How does a small protein cover a surface where oily side chains and charged ones lie side by side? Burying the first kind is favorable, while burying the second costs energy unless a partner replaces the lost water. That is the problem posed by a largely helical site on our target, a DUF4209 domain-containing protein from Bacilli.

Here is the target: MEKKIVENTTEEDNKTINFNSYYMNHLNINVELFLKAIFDKLILEFEISTEDFMQKFNRWELLDNKNIPFIEHGISRFLEKDYLSALHILVPQYESTVRRMFSKADYSTTSIRKGNTQQEVTFNEFLLRDDVKSAFGNDVHKLIQIVMVEQSGLNLRNEIAHGLIEFSKINYTKCILIVYLFLVLTRYNIEKND

And here is the 80-residue minibinder we start from: SKLKMVTKVILAFFNDDYDEYKDDFEDFGENMYDLFDDDVKKRYKKLYEKYFGDDYDDDDLKDAKKKSKELTLFFPALLL

Predicted structure:
Amino acid sequence: MEKKIVENTTEEDNKTINFNSYYMNHLNINVELFLKAIFDKLILEFEISTEDFMQKFNRWELLDNKNIPFIEHGISRFLEKDYLSALHILVPQYESTVRRMFSKADYSTTSIRKGNTQQEVTFNEFLLRDDVKSAFGNDVHKLIQIVMVEQSGLNLRNEIAHGLIEFSKINYTKCILIVYLFLVLTRYNIEKND
Amino acid sequence: SKLKMVTKVILAFFNDDYDEYKDDFEDFGENMYDLFDDDVKKRYKKLYEKYFGDDYDDDDLKDAKKKSKELTLFFPALLL
Repeated sequence: MEKKIVENTTEEDNKTINFNSYYMNHLNINVELFLKAIFDKLILEFEISTEDFMQKFNRWELLDNKNIPFIEHGISRFLEKDYLSALHILVPQYESTVRRMFSKADYSTTSIRKGNTQQEVTFNEFLLRDDVKSAFGNDVHKLIQIVMVEQSGLNLRNEIAHGLIEFSKINYTKCILIVYLFLVLTRYNIEKND
Repeated sequence: SKLKMVTKVILAFFNDDYDEYKDDFEDFGENMYDLFDDDVKKRYKKLYEKYFGDDYDDDDLKDAKKKSKELTLFFPALLL
């Protein structure tokens, strides 16, 4: 089955797909060389526990209490090397945590007229909101899209939600990416004195 | 050293000392490839060939330094 896409949309889609493929290649290289080394040191040398991770997350004031028991369980499974369970818990919890941080920061009240709550739009559509892009900045926003919703990236949110993720693709690397994304969220606060 | 840089990232992670270490992480990202020993550079070249194609050369290495620099600023800066 071949796509019959508008020609201008097709050219812009091809440019985006090529860039995302290039981005993915560099992401893979940097994960294998650097992010793995960081997480190996955290786990093997410093023996960081679930409690240590949750103390870090609990200091983040935008974390919704409803997410805490799920994140804690997902982190515990990750440290036990149960990557199947960890990834299937943490990926949906990441989406939920991001949606709730913007609701807690009162971002969603400006969009009621547009017909959708954050819970009703797809996560891809949520991430395309200008206020979400602005809040994260270009670099963080791109990483979230690539890991969670971009078809030419890892697309973990959609792959897991639809049961499409291959068992052989569930590994330590996917888990440290999602855990890293949670750690990045702790940089975002309600009060910014700029 | 690379060990000192990894240790700084870990300390910033658990002590909420993001502003204190921000310049260290940016310096690491900008000089990442030049700071690594021959073994890390060899691994980087091998991974670059794996992901970007069969023909690796010095021009591929220059492109890899530029792209890795962007992503390395991404990883350390995101912790900050």

Every structure and effect I describe is computed, by predicting the complex and rating its interface, and none is measured. Each design makes one replacement in the best binder so far, which I call the template.

We begin in the binder's second helix with Y18E. Tyr18 hydrogen-bonds to the target's Lys56 and rests against its Arg187. The Y18E variant shows essentially unchanged predicted binding. The glutamate trades those contacts for a salt bridge to Arg187, while binder Lys22 comes near that same positive charge. Gains and losses may cancel, and we keep the tyrosine.

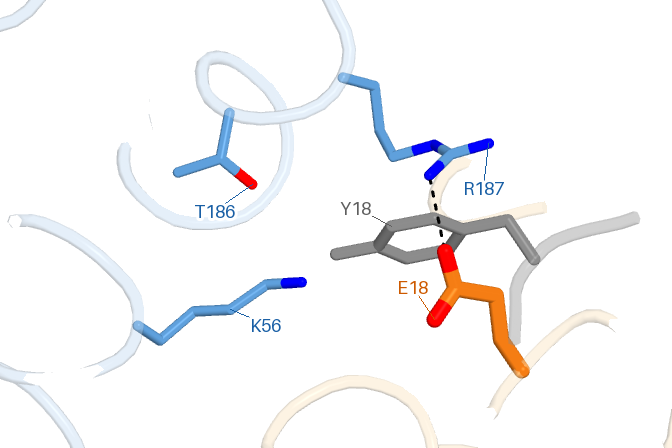
Y18E beside target Lys56, Thr186 and Arg187, with the old side chain in gray, the new one in orange and target residues in blue. Dashes in these pictures mark polar contacts in a single prediction; only those that persist from model to model count as bonds in the text.

A12W, in the first helix, replaces an alanine that has no consistent contact with the target. Under A12W, predicted affinity goes down. The binder can no longer be placed with confidence, so I can only suggest that the large indole lacks room here.

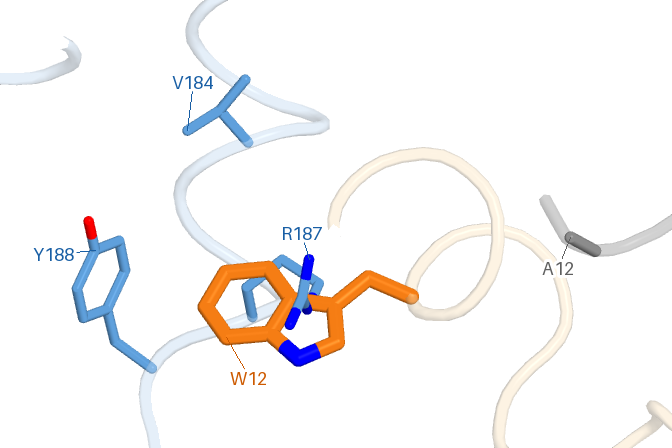
A12W laid onto the template's pose, near target Val184, Arg187 and Tyr188.

In the fourth helix, D63T removes the charge of an aspartate that makes no steady contact. As for D63T, the binder is predicted to bind about as well as before. The threonine only grazes target Tyr22, and binder Leu73 and Leu79 pick up target Leu27 and Leu183. These additions apparently count for little, so the template stands.

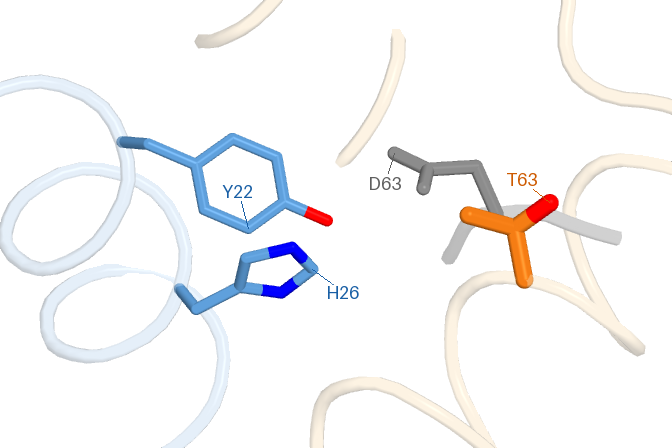
D63T with target Tyr22 and His26.

Now take F13P in the first helix. Phe13 lies against target Lys56 and Leu183, and its backbone hydrogen-bonds to that lysine. The F13P variant shows poorer predicted binding. No reliable complex emerges. Proline lacks the amide hydrogen a helix uses, so it probably distorts this contact-making stretch of backbone.

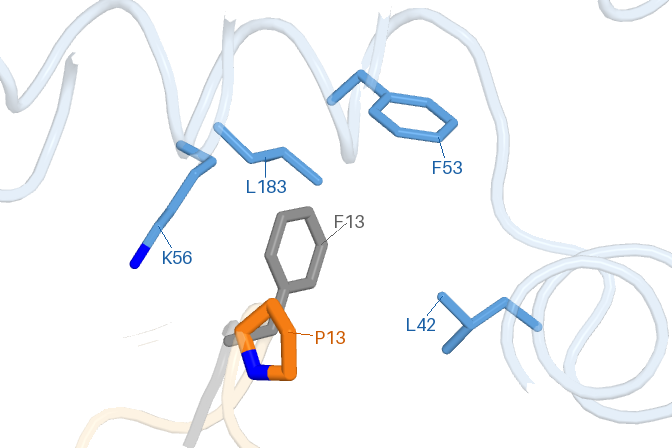
F13P among target Leu42, Phe53, Lys56 and Leu183.

Near the start of that helix, K2F puts an aromatic ring in place of a lysine with no regular partner on the target. Under K2F, computed affinity goes up. Phe2 settles against target Leu33, Phe34 and Ala37, and binder Val6 now reaches Ala37 too. The likely benefit is burial of more of this hydrophobic patch. This design becomes the template.

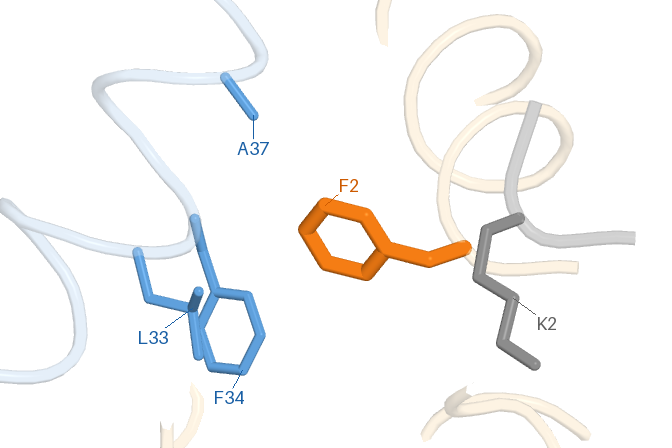
K2F with target Leu33, Phe34 and Ala37.

L61V shortens a fourth-helix leucine that touches target Tyr22. In the model, the binder ends up binding about as well as before. The valine loses that contact, while binder Phe75 gains one with target Leu177. The leucine's contact seems dispensable or easily offset, and we leave the template alone.

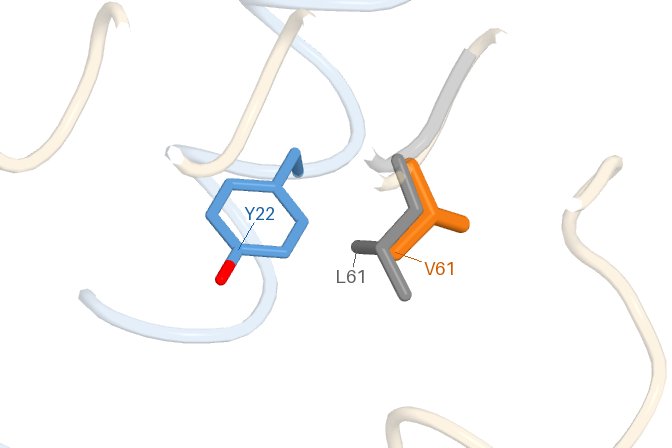
L61V with target Tyr22.

Back in the first helix, I10P replaces an isoleucine nestled among target Ile38, Lys41, Leu42 and Phe46. The I10P variant shows far poorer predicted binding. There is no trustworthy pose to inspect, but proline plausibly both bends the helix and removes a side chain that fits this mostly nonpolar cluster.

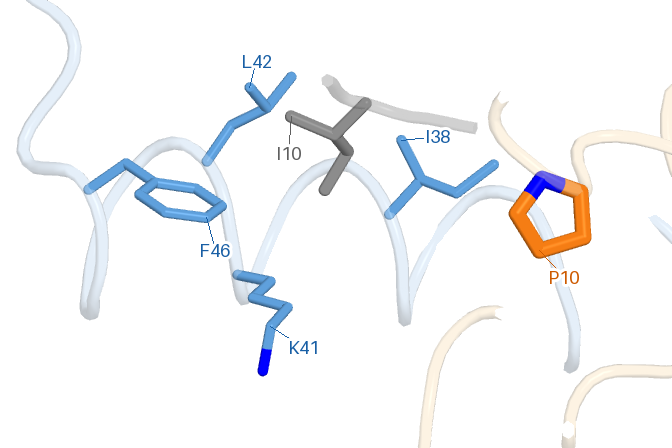
I10P laid onto the template's pose, with target Ile38, Lys41, Leu42 and Phe46.

F75N takes us to the fifth helix, where Phe75 leans on target Asn30 and makes a backbone hydrogen bond to target Tyr180. Under F75N, modelled affinity falls. The asparagine hardly reaches Tyr180, and binder Phe14, far away in sequence, loses its contacts with target Lys56 and Arg59. I infer that the ring helps seat the whole binder in a way a small polar amide cannot.

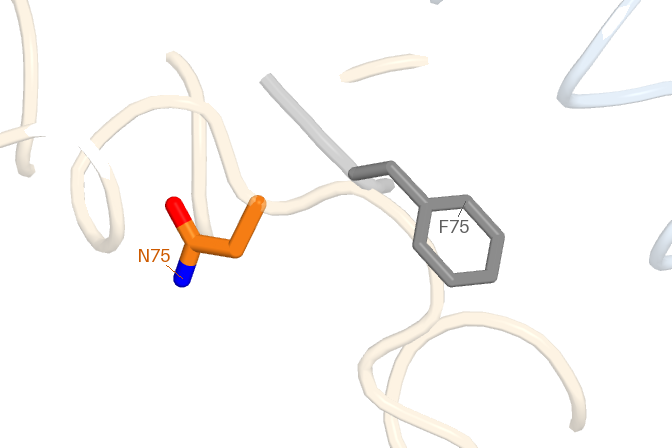
F75N, with the earlier binder laid onto the new pose and no target residue close enough to draw.

In the loop after the first helix, D16I replaces an aspartate that forms salt bridges with target Lys56 and Arg59. As for D16I, the binder is expected to bind far worse. Its position on the target becomes uncertain. Isoleucine offers those positive charges no partner, which is the likeliest explanation.

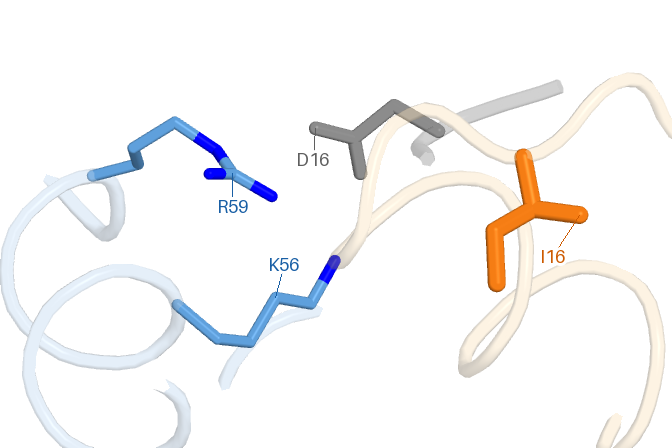
D16I laid onto the template's pose, beside target Lys56 and Arg59.

F13I returns us to Phe13, which in this template touches target Leu183 and bonds through its backbone to target Lys56. The F13I variant shows far better predicted binding. Isoleucine keeps both interactions and also presses against Lys56. Elsewhere, binder Leu11 meets target Phe46, binder Leu71 meets target Tyr22, and binder Ser68 hydrogen-bonds to target Asn30, though binder Thr7 stops packing against target Lys41. Perhaps a smaller hydrophobic residue that, unlike proline, preserves the helix lets the whole binder sit more snugly. We carry F13I forward alongside K2F.

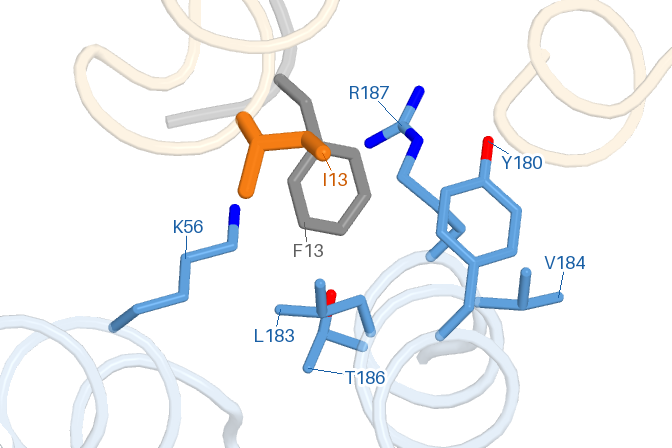
F13I with target Lys56, Tyr180, Leu183, Val184, Thr186 and Arg187.

I10Y revisits Ile10, still surrounded by target Ile38, Lys41, Leu42 and Phe46. Under I10Y, predicted affinity drops. Tyrosine keeps Leu42 and Phe46 and reaches target Ile48, but gives up Ile38 and Lys41. Binder Thr7 also loses its hydrogen bond to Lys41, and binder Leu11 leaves Phe46. Taken with the proline result, this suggests the position needs a compact aliphatic shape on an intact helix.

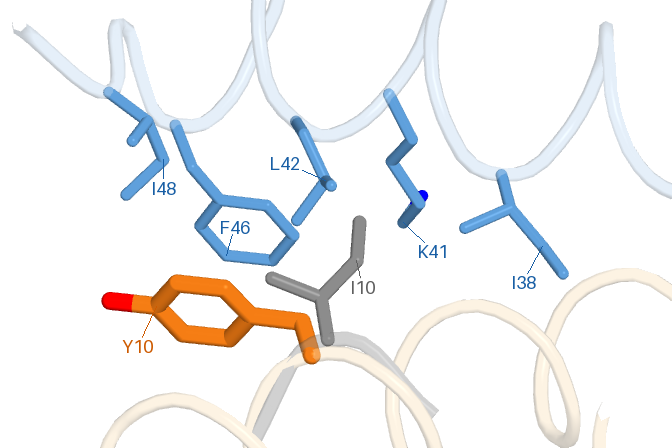
I10Y among target Ile38, Lys41, Leu42, Phe46 and Ile48.

On the third helix we have R43F. Arg43 hydrogen-bonds to the backbone of target Glu32 and lies along target Leu33. With R43F, the binder ends up binding far worse in the prediction. The ring contacts target Ile29 instead, and binder Ile10 and Leu11 lose target Ile38 and Phe46, respectively. A phenyl group cannot donate the hydrogen bond, and losing that tether may let the binder shift.

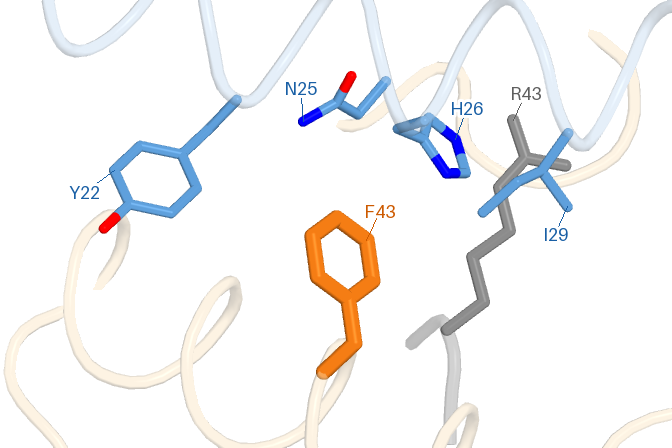
R43F, with the earlier binder laid onto the new pose, near target Tyr22, Asn25, His26 and Ile29.

K65L replaces a fourth-helix lysine that has no lasting contact with the target. The K65L variant shows better computed binding. Leucine makes no steady contact either, and some others disappear, including the backbone hydrogen bond from binder Tyr51 to target Asn25. The contacts do not explain the gain, although leucine might steady the binder's own fold. K65L joins the template.

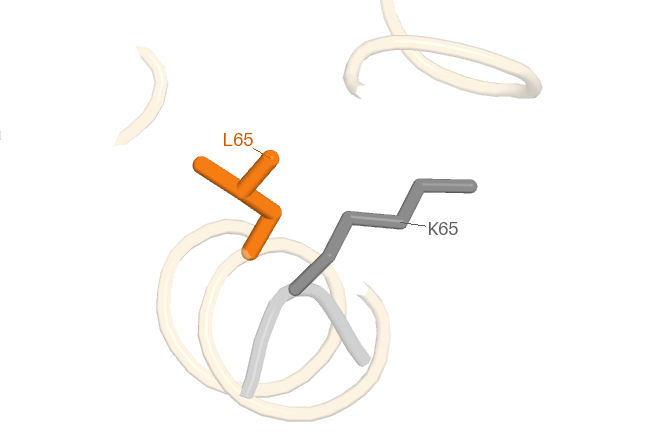
K65L, with no target residue near enough to draw.

F14V acts near the end of the first helix. Phe14 touches target Leu42, Ile48, Phe53 and Lys56, and its backbone hydrogen-bonds to target Arg59. Under F14V, expected affinity goes down. Valine merely brushes Leu42 and Ile48, and binder Ile13 loses target Leu183. Valine is probably too short to fill the space the ring occupied.

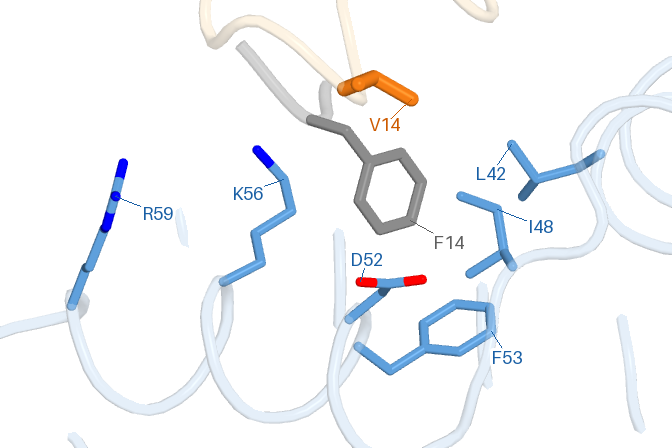
F14V with target Leu42, Ile48, Asp52, Phe53, Lys56 and Arg59.

Next door, N15D puts a negative charge on a residue with no stable target contact. As for N15D, the binder is predicted to bind worse. The aspartate finds no partner, and the only contact lost is a like-charge approach between binder Arg43 and target Lys36. Losing that should, if anything, help, so the contacts leave this result unexplained.

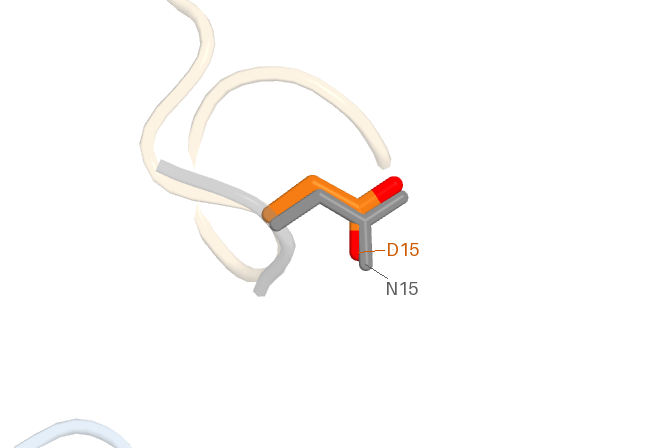
N15D, with no target residue within drawing range.

V6W enlarges a first-helix valine that sits against target Ala37, Ile38 and Lys41. The V6W variant shows far poorer modelled binding. Tryptophan keeps those neighbors and adds target Phe34, but binder Phe2 loses Ala37 and binder Met5 loses Phe34. The salt bridge to target Glu32 also passes from binder Lys50 to Arg43. The indole seems to win its contact by crowding out its neighbors.

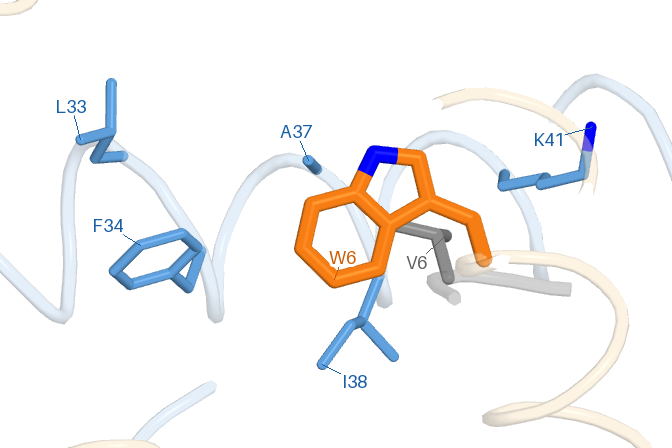
V6W with target Leu33, Phe34, Ala37, Ile38 and Lys41.

In the second helix, F28I replaces a ring that meets target Phe34. Under F28I, predicted affinity declines. Isoleucine has no consistent contact with the target, and contacts regained by binder Tyr51 and Phe52 evidently do not compensate. Covering Phe34 from here probably takes the reach of an aromatic ring.

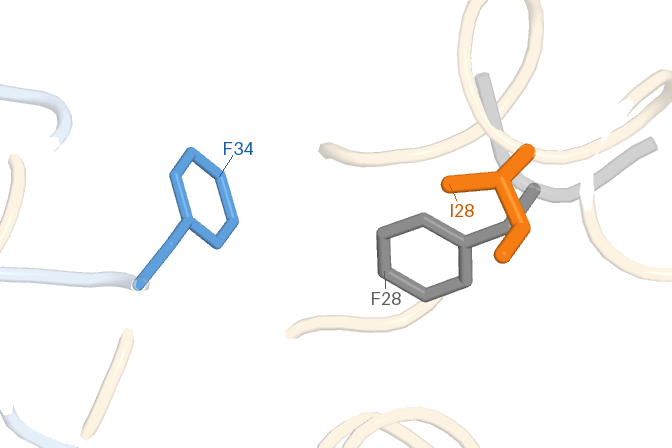
F28I with target Phe34.

L73V trims a loop leucine that lies on target Tyr23, His26 and Leu27. With L73V, the binder is computed to bind about as well as before. Valine holds the same partners and adds target Asn30, so either aliphatic side chain seems to serve. The template keeps leucine.

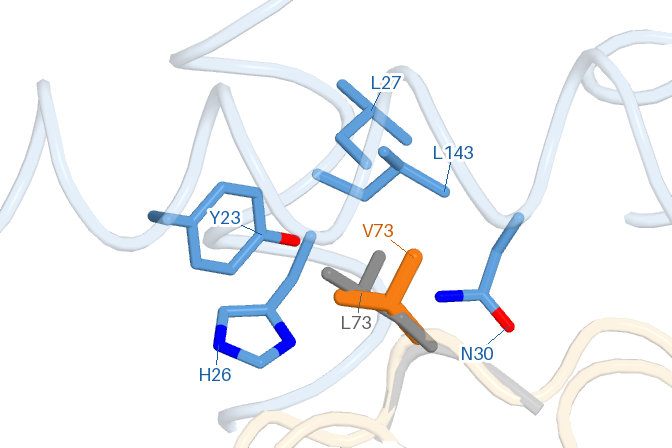
L73V with target Tyr23, His26, Leu27, Asn30 and Leu143.

The best design overall is therefore K2F/F13I/K65L, which has a confidently modelled interface and is predicted to bind far better than the start.

Its sequence is: SFLKMVTKVILAIFNDDYDEYKDDFEDFGENMYDLFDDDVKKRYKKLYEKYFGDDYDDDDLKDALKKSKELTLFFPALLL

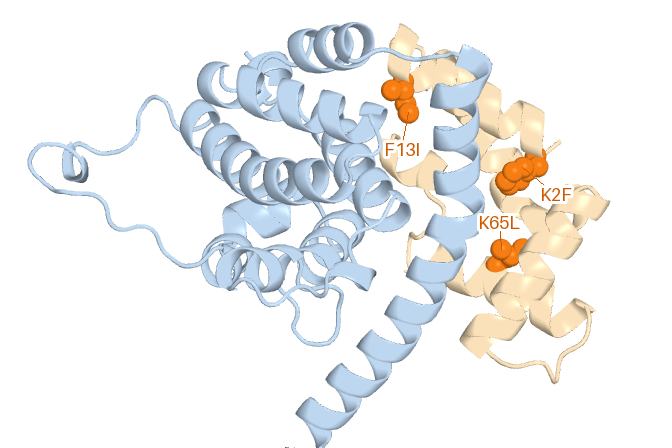
The whole final complex, with the target in pale blue, the binder in pale orange and the side chains of K2F/F13I/K65L as orange spheres.

So what does this target want? The predictions favor a first helix whose hydrophobic side chains are each sized to their place. That means aromatic rings at binder position 2, over target Leu33, Phe34 and Ala37, and at 14, against target Leu42, Ile48 and Phe53. Between them it means compact branched residues: valine at 6 and isoleucine at 10 and 13. Elsewhere, they favor keeping binder Phe28 on target Phe34, and binder Phe75 by target Asn30 and Tyr180.

They also favor specific polar partners, namely binder Asp16 for target Lys56 and Arg59, and binder Arg43 for the backbone of target Glu32. Leucine at binder position 65 and asparagine at 15 are preferred for reasons the contacts do not reveal, while positions 18, 61, 63 and 73 tolerate the replacements tried.

What the predictions advise against is proline in the first helix, bulky rings at 6, 10 or 12, smaller side chains at 14, 28 or 75, and hydrophobic replacements for those polar partners. On this mixed surface, added hydrophobic bulk is expected to help where it fits without displacing a neighbor or leaving a polar group unpaired.